The target was an ABM domain-containing protein from Desulfosarcina, or possibly one domain of it. The site spanned a helical face, a neighbouring loop and a stretch of strand, and the binder was a nanobody of 117 residues. All structures and binding changes described here came from computation, and none was observed in an experiment.

Target sequence: MITILFSVRVVDGKVEAFHEFAEQATPLSRADDGCLGYVFHQQKDDPRNFVLREQWRDKEALAEHIKHLIAVFGPPKPGEQLPASMTALCESFDLKFYNVIGD

Starting nanobody: EVQLVESGGGLVQPGGSLRLSCAASGGDSDYISMGWFRQAPGKEREFVAAINLFVELPAYADSVKGRFTISADNSKNTAYLQMNSLKPEDTAVYYCAKSSSNGSRDWGQGTLVTVSS

Computed backbone of the complex, before any changes:
């Protein structure tokens, strides 16, 4: 099982666009085979800050999900890993992998 | 501090092959990709190929698709670029790069590839 926290600070003036991206990405990601969880969160006190928590069965499921995101939202910039349409909304972002504590 | 050591460059005739290696040591483990960029004299550095280290997904510039293959051996912290059907236009200094999840990059020193008769 793979757990990812993807933290984003959205460009000033792009919060609504990112919220719309999150609303579109959520159902399609949850429908991907091997998705065990996919939930965006927006910080209550600073609406420009978002966190996505996602969980995948294995690396193969995650790879197919990444291909699906690219097919729907377009390719990354050359040498980058995330769709350019999404990263253009971000002032900064960070993606980290986590081990589960417990089950 | 990350250290990236490229090897495998050299002189080759058109139609020939070379295999580049990039070995990484040190630094944080937050990198999500390794790849190559190249710079010919008088030109800007351009993307060649990269591979996502976790899911092993490759990406290629259009000019090298079908001729170049990127791979990784995570047990050795090493990426490889197999370059086949080389053309004079592929002549450049090839720079290994590692990229973090936030888009920052670390660069190797470069290895010269010359494709000439």
């Amino acid at each position: 099982m793979i757990t990812i926290l993807f933290s984003v600070r959205v460009v000033d003036g792009k919060v609504e666009a990112f919220h719309e991206f999150a609303e579109q990405a959520t159902p399609l990601s949850r429908a991907d085979d091997g998705c065990l969880g996919y939930v965006f969160h927006q910080q209550k006190d600073d609406p420009r800050n978002f966190v996505l928590r996602e969980q995948w069965r294995d690396k193969e499921a995650l790879a197919e999900h990444i291909k699906h995101l690219i097919a729907v939202f377009g390719p990354p910039k050359p040498g980058e890993q995330l769709p350019a349409s999404m990263t253009a909304l971000c002032e900064s972002f960070d993606l980290k992998f986590y081990n589960v504590i417990g089950d | 501090e990350v250290q990236l050591v490229e090897s495998g460059g050299g002189l080759v005739q058109p139609g020939g092959s070379l295999r580049l290696s990039c070995a990484a040591s040190g630094g944080d483990s937050d990198y999500i990709s390794m790849g190559w960029f190249r710079q010919a004299p008088g030109k800007e550095r351009e993307f060649v190929a990269a591979i996502n280290l976790f899911v092993e997904l490759p990406a290629y510039a259009d000019s090298v698709k079908g001729r170049f293959t990127i791979s990784a051996d995570n047990s050795k912290n090493t990426a490889y670029l197999q370059m086949n059907s080389l053309k004079p236009e592929d002549t450049a200094v090839y720079y290994c790069a590692k990229s973090s999840s936030n888009g920052s990059r670390d660069w190797g020193q470069g290895t010269l590839v010359t494709v000439s008769s």

Residues are numbered sequentially along each chain, not by an antibody scheme. On the target, the helical face included Lys59, Leu62, Ala63, Ile66 and Lys67, the loop ran from Pro78 to Leu82, and the strand from Phe93 to Phe97. All mutations were made in the nanobody, each set on the running best, which at first was the starting sequence.

The first design combined Val55Leu, Ser99Met and Ser101Asp. In CDR2, Val55 had rested on target Leu62, Ala63 and Ile66. In CDR3, Ser99 had grazed target Gly79, while Ser101 had hydrogen-bonded to target Asp94 and the Leu95 backbone. Swapped into the running best, these changes impaired predicted binding. Leu55 kept only target Leu62, and Met99 lay against target Gly79 and Glu80. Asp101 formed a salt bridge with target Lys96 but sat near the like-charged Asp94, which may have offset that gain.

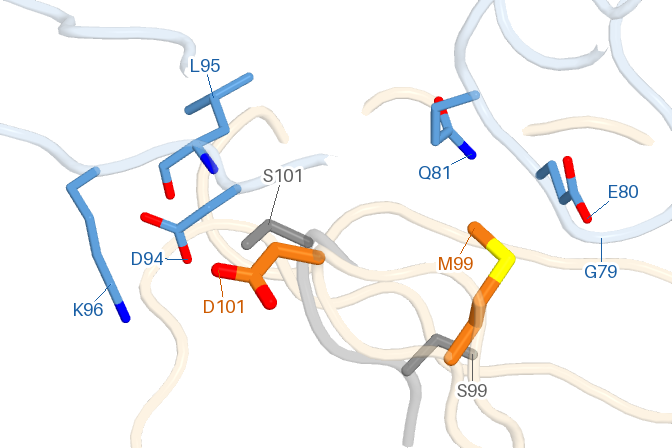
Ser101Asp and Ser99Met near target Gly79, Glu80, Asp94 and Lys96, with old side chains gray, new ones orange and target residues blue. Only one of the repeated predictions is pictured each time, with dashes for its possible hydrogen bonds; the description keeps to bonds found in a majority of the models.

Val55Thr put a hydroxyl in place of one methyl of the valine facing the target helix. In its presence, modelled binding appeared diminished. Thr55 held target Leu62 and Ala63 but not Ile66, and the nanobody's Phe54 lost target Ile2 and Leu62. A polar group probably suited this hydrophobic patch less well.

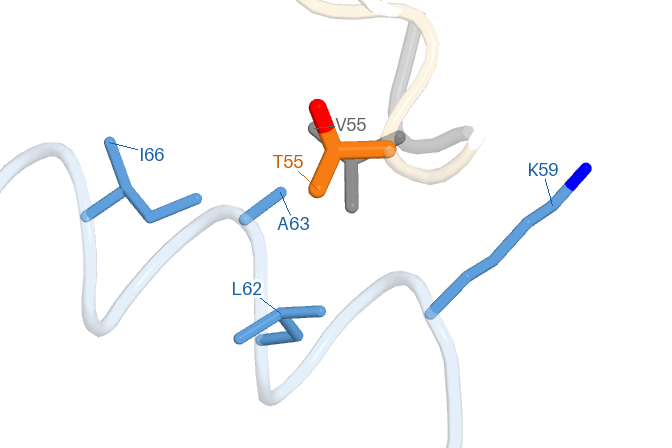
Val55Thr beside target Leu62, Ala63 and Ile66.

Ile32Met, Asn52Gly and Glu56Asn came next. Ile32, in CDR1, had leaned on target Gln81, Asn52 had hydrogen-bonded to it, and Glu56 had paired with target Lys59. In silico, the set left affinity about the same, and it was not kept. All these interactions faded, but the nanobody's Ser33 gained a hydrogen bond to the target Gly79 backbone and its Arg105 a salt bridge to target Glu80, perhaps in compensation.

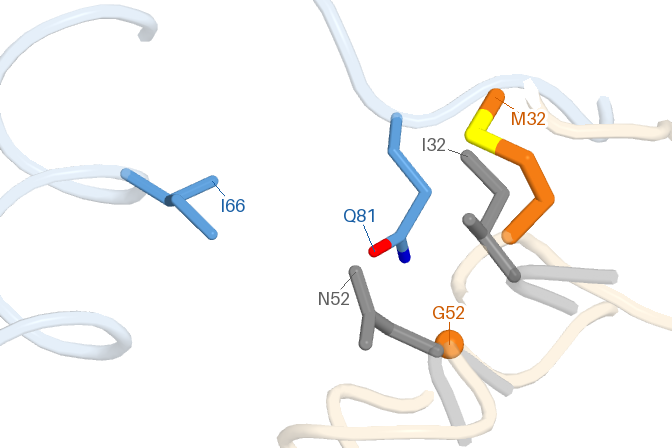
Ile32Met and Asn52Gly with target Ile66 and Gln81.

Arg105Asn altered a CDR3 residue that only brushed target Pro78, Gly79 and Glu80. The swap was predicted to impair binding. Asn105 made no lasting contact. So little was lost that the contacts hardly explained the result, although a positive charge near target Glu80 may have helped from a distance.

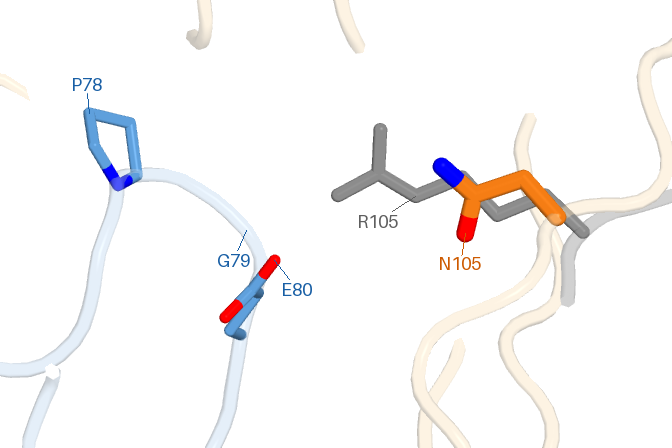
Arg105Asn beside target Pro78, Gly79 and Glu80.

Val55Leu was then tried alone, lengthening the side chain that touched target Leu62, Ala63 and Ile66. With it present, computed binding appeared diminished. Leu55 reached target Lys59 instead of Ile66, and the nanobody's Leu57 came away from target Ile66 and Lys67. Taken with the threonine result, this suggested that shape mattered here as well as hydrophobicity.

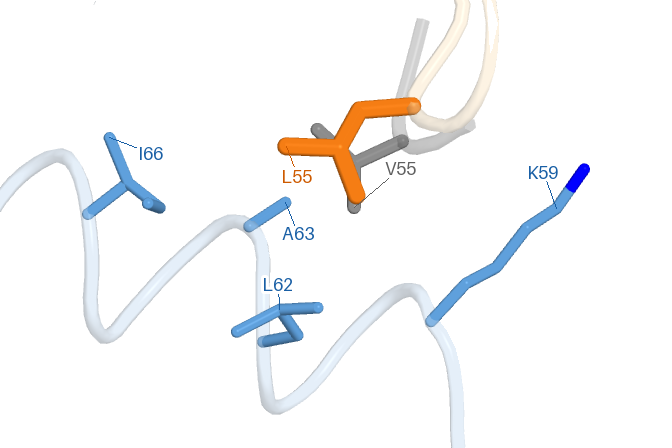
Val55Leu with target Lys59, Leu62, Ala63 and Ile66.

Asn52Ser, Leu57Ser and Ser101Gly shortened the side chains that engaged, respectively, target Gln81, the Ile66 and Lys67 pair, and Asp94 and Leu95. In silico, they lowered affinity sharply. No reliable binding pose emerged. Trimming contacts to loop, helix and strand at once may have left too little to hold the nanobody in place.

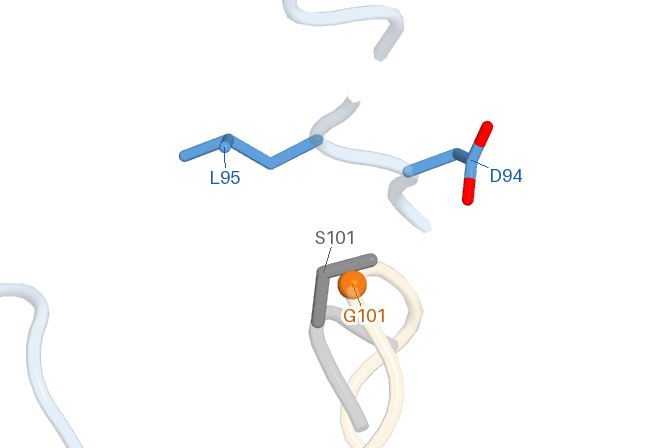
Ser101Gly beside target Asp94 and Leu95.

The next design carried Asp30Met, Leu57Pro and Asn102Gln. Asp30 had formed a salt bridge with target Lys96, Leu57 had covered target Ile66 and Lys67, and Asn102 had skimmed target Phe93 and Asp94. Swapped in, the trio severely impaired predicted binding. The complex could not be modelled with confidence. Losing the charge pair or distorting CDR2 with proline were both plausible causes.

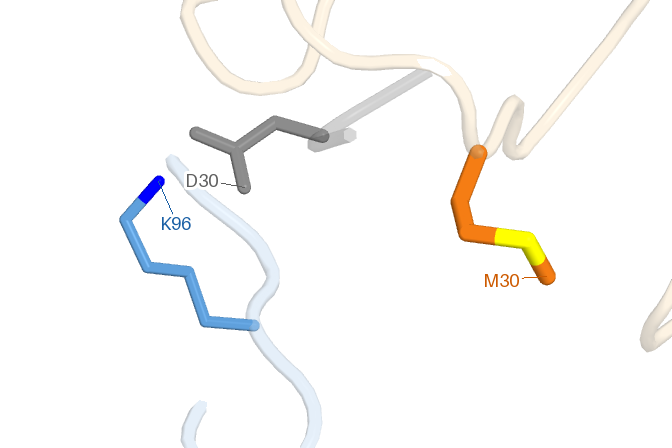
Asp30Met near target Lys96, with the variant laid onto the earlier pose.

Phe54Ile, Val55His, Glu56Gln and Leu57Phe rewrote a run of CDR2. Phe54 had touched target Ile2, Lys59, Leu62 and Phe97, and the following residues had lined the target helix from Lys59 to Lys67. In their presence, modelled binding appeared greatly diminished. The pose became uncertain, so no single mutation could be blamed.

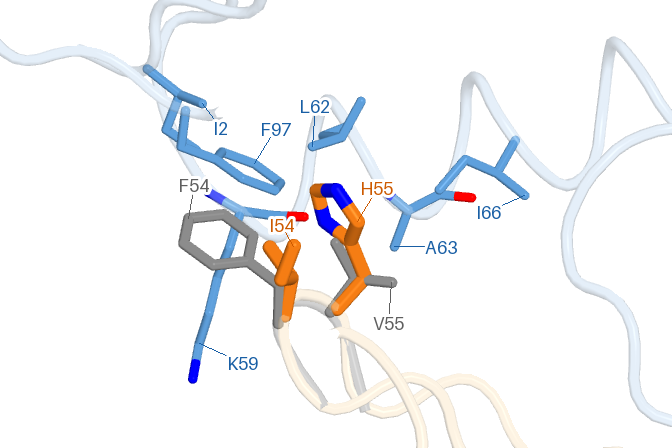
Val55His and Phe54Ile, laid onto the earlier pose, among target Leu62, Ala63, Ile66 and Phe97.

Ser33Tyr, Val55Thr and Ser99Thr followed. Ser33 had touched target Gln81, Val55 the target helix, and Ser99, faintly, target Gly79. In silico, the combination raised affinity greatly, and it became the running best. Tyr33 lay across target Glu80 and Gln81 and hydrogen-bonded to the Gln81 backbone. Thr99 met target Glu80, Thr55 kept target Leu62 and Ala63, and the nanobody's Ile32 shifted to target Phe97. Since Val55Thr alone had been unfavorable, the gain probably came from better coverage of the loop, though neither of the other mutations was tested separately.

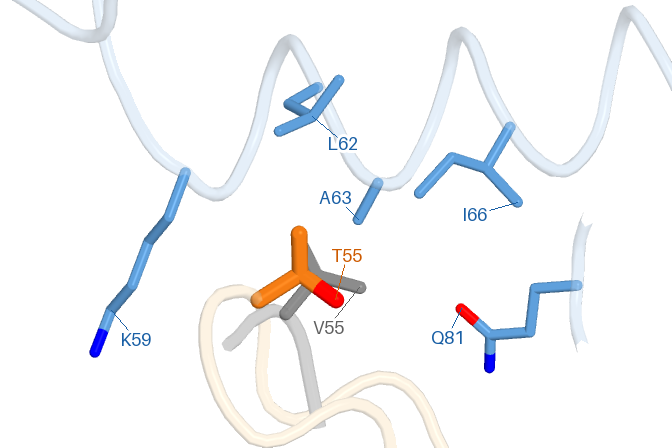
Val55Thr with target Leu62, Ala63, Ile66 and Gln81.

Phe54Tyr added a hydroxyl to a ring that now rested on target Phe97. Swapped into the running best, it boosted predicted binding and was carried forward. Tyr54 made the same contact, so the contacts did not explain the gain. Tyrosine may simply have suited a partly exposed spot while preserving aromatic packing.

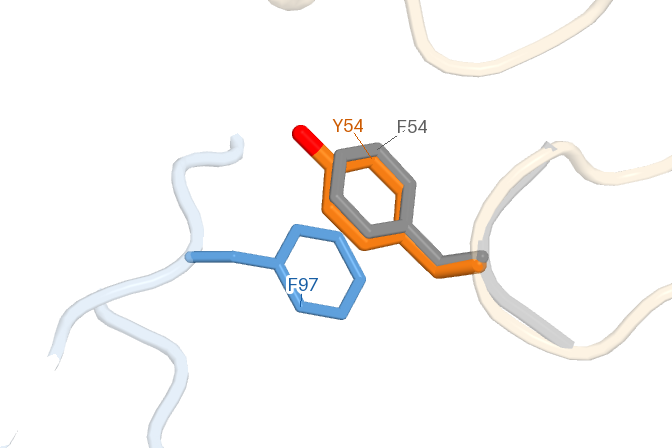
Phe54Tyr beside target Phe97.

Leu57Phe enlarged a residue that by now touched target Ala63, Ile66, Lys67 and Gln81, with a backbone hydrogen bond to the last. In its presence, computed binding appeared much diminished. Phe57 kept that bond but no longer packed against target Ile66 or Gln81, and the nanobody's Thr99 lost target Glu80. The flat, rigid ring probably fitted between helix and loop less well than leucine.

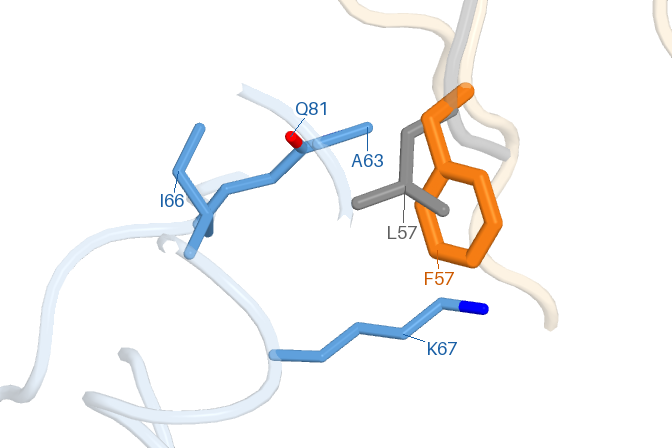
Leu57Phe among target Ala63, Ile66, Lys67 and Gln81.

Asp30Gln, Asn52Lys, Tyr54Phe and Arg105Lys were made together. Asp30 now barely reached target Lys96, Asn52 hydrogen-bonded to target Gln81, and Tyr54 met target Phe97. Arg105 had come to bond with the target Pro78 backbone and pair with Glu80. In silico, the set lowered affinity steeply, leaving no dependable pose. It undid the favorable tyrosine, and the lysines may have been unable to reproduce the hydrogen-bond geometry at the loop.

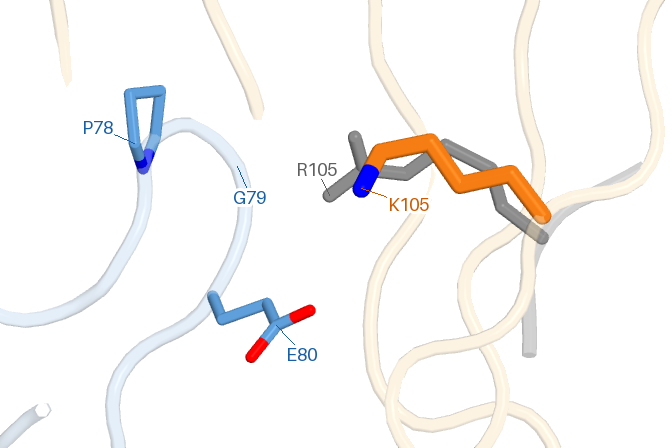
Arg105Lys, laid onto the earlier pose, near target Pro78, Gly79 and Glu80.

Tyr33Ser, Tyr54Ile and Ser101Gly removed the rings on target Glu80, Gln81 and Phe97, along with the hydroxyl bonded to target Asp94. Swapped in, they strongly impaired predicted binding. Ser33 touched only target Gln81, Ile54 still met Phe97, and Gly101 kept a backbone hydrogen bond to target Leu95. The nanobody's Phe37 and Ala50 also lost the target loop, so reduced packing was a likely cause.

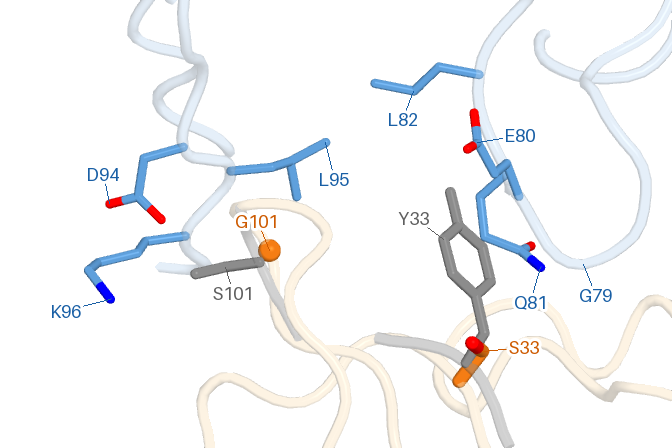
Ser101Gly and Tyr33Ser with target Glu80, Gln81, Asp94 and Leu95.

Asn52Ser, Asn102Phe and Arg105His changed the partner of target Gln81, a residue just reaching target Phe93 and Asp94, and the partner of target Pro78 and Glu80. In their presence, modelled binding appeared far weaker. No trustworthy pose remained, perhaps because the shorter serine and histidine could not maintain the bonds to the loop.

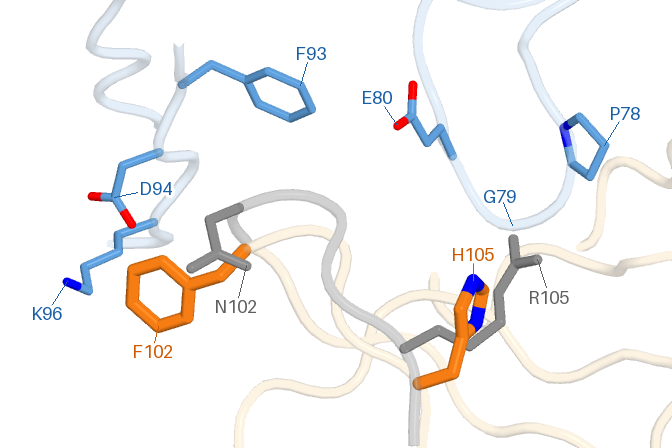
Arg105His and Asn102Phe near target Pro78, Glu80, Phe93 and Asp94.

Tyr33Ile, Tyr54Asp, Glu56Arg and Thr99Lys replaced residues that contacted, in turn, target Glu80 and Gln81, Phe97, Lys59, and Glu80. In silico, affinity fell heavily, and the nanobody could not be placed reliably. Both rings were gone and a positive charge replaced the partner of target Lys59, any of which could have contributed.

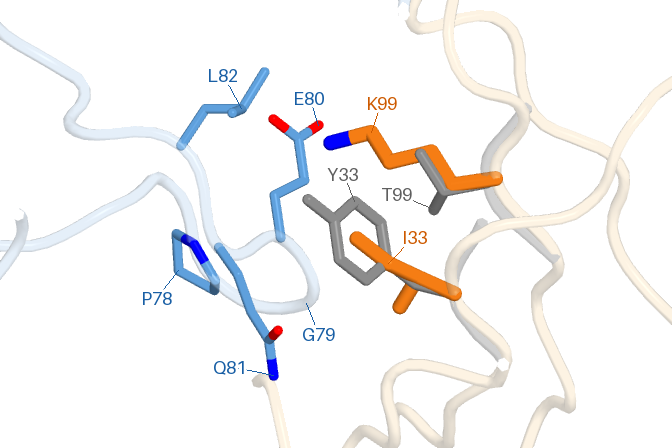
Tyr33Ile and Thr99Lys, laid onto the earlier pose, beside target Gly79, Glu80 and Gln81.

Ser101Tyr put a large ring where serine had bonded to target Asp94 and, through its backbone, to Leu95. The swap was predicted to impair binding severely. Tyr101 spread over target Leu95, Lys96 and Phe97 but made neither hydrogen bond. The nanobody's Ile32 lost target Phe97, and its Leu57 lost target Ala63 and Ile66. The bulk probably pushed CDR3 off the strand and disturbed the wider fit.

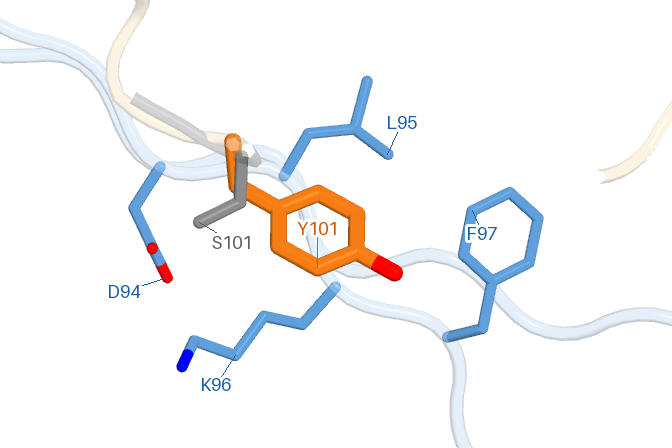
Ser101Tyr along target Asp94, Leu95, Lys96 and Phe97.

Another design joined Asp30Asn, Glu56Asp, Ser100Arg and Ser101Gly. Asp30 had grazed target Lys96, Glu56 had paired with target Lys59, Ser100 had no lasting contact, and Ser101 had held target Asp94 and Leu95. With these mutations present, computed binding appeared enhanced, and this became the running best. Asn30 hydrogen-bonded to the target Leu95 backbone and lay against Lys96, Asp56 kept the salt bridge, and Arg100 made no steady contact. Gly101 retained the backbone bond, while the nanobody's Ile32 and Asn102 gained packing on target Leu95 and Asp94. A closer fit to the strand may explain the gain, but no mutation could be credited alone.

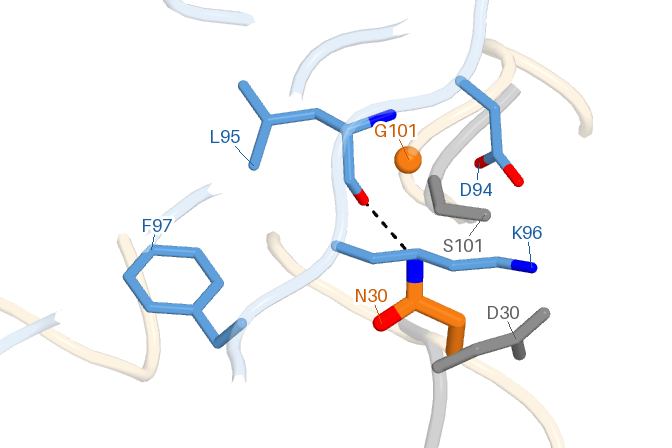
Ser101Gly and Asp30Asn along target Asp94, Leu95, Lys96 and Phe97.

Gly103Arg added a long, charged side chain where CDR3 had lightly touched target Glu80 and Phe93. In silico, it lowered affinity. Arg103 packed against both, paired with Glu80 and hydrogen-bonded to target Thr87, but it also approached the like-charged target Lys77. The nanobody's Arg105 lost its own salt bridge to target Glu80, so the new arginine apparently displaced an interaction while adding repulsion.

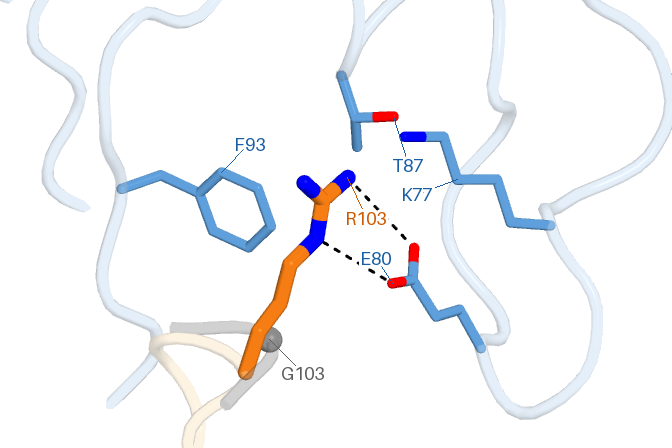
Gly103Arg among target Lys77, Glu80, Thr87 and Phe93.

Tyr54Val, Thr55Glu and Thr99Asn altered the ring on target Phe97, the residue on target Leu62 and Ala63, and one now only skimming target Gly79 and Glu80. Swapped into the running best, they greatly impaired predicted binding. No convincing pose was found. Removing the ring and placing a charge against hydrophobic residues were plausible reasons.

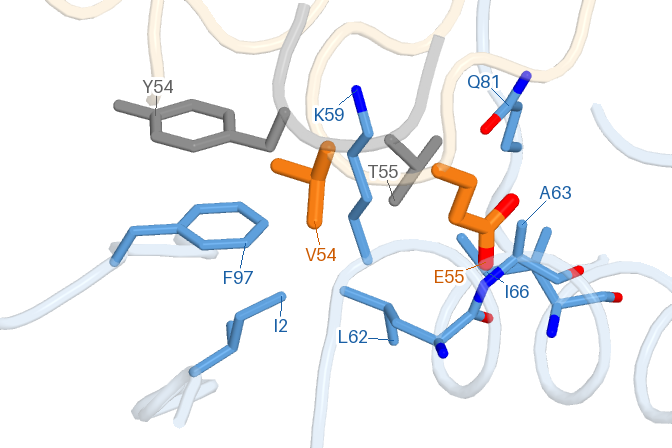
Thr55Glu and Tyr54Val, laid onto the earlier pose, near target Leu62, Ala63 and Phe97.

The best design overall therefore carried Asp30Asn, Ser33Tyr, Phe54Tyr, Val55Thr, Glu56Asp, Ser99Thr, Ser100Arg and Ser101Gly. It was predicted to bind far better than the starting nanobody, with a confidently modelled interface.

Final nanobody: EVQLVESGGGLVQPGGSLRLSCAASGGDSNYIYMGWFRQAPGKEREFVAAINLYTDLPAYADSVKGRFTISADNSKNTAYLQMNSLKPEDTAVYYCAKTRGNGSRDWGQGTLVTVSS

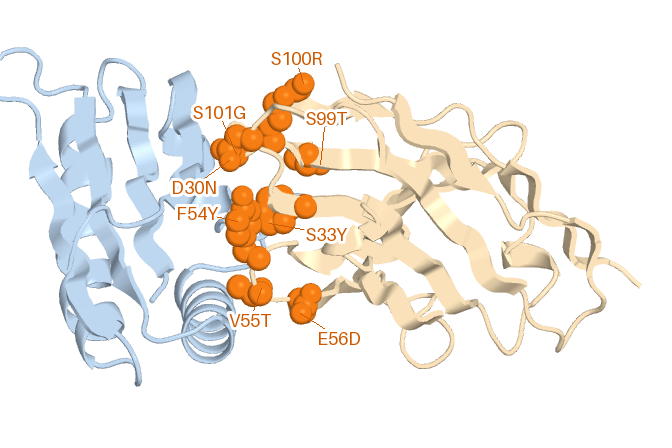
The whole final complex, with the target pale blue, the binder pale orange and side chains that differ from the start as orange spheres.

The predictions favored a binder that engaged loop, helix and strand together. At the target loop, they favored Tyr33 across Glu80 and Gln81, Asn52 bonded to Gln81, and Arg105 holding Pro78 and Glu80, supported by the framework's Phe37 and Phe47. At the helix, they favored a compact residue at binder position 55, leucine at 57, and an acidic residue at 56 facing target Lys59, although that salt bridge was once lost without net cost. At the strand, they favored Tyr54 and Ile32 on target Phe97, with Asn30 and a small residue at binder position 101 bonding to the target Leu95 backbone.

The clearest things to avoid were rings at binder positions 57 and 101, leucine at 55, asparagine in place of Arg105, and a competing arginine at 103. Evidence against a charge at 55, an acid at 101 or the removal of either tyrosine ring came only from combined mutations. Throughout, a new contact did not guarantee better predicted binding, especially when it displaced existing ones.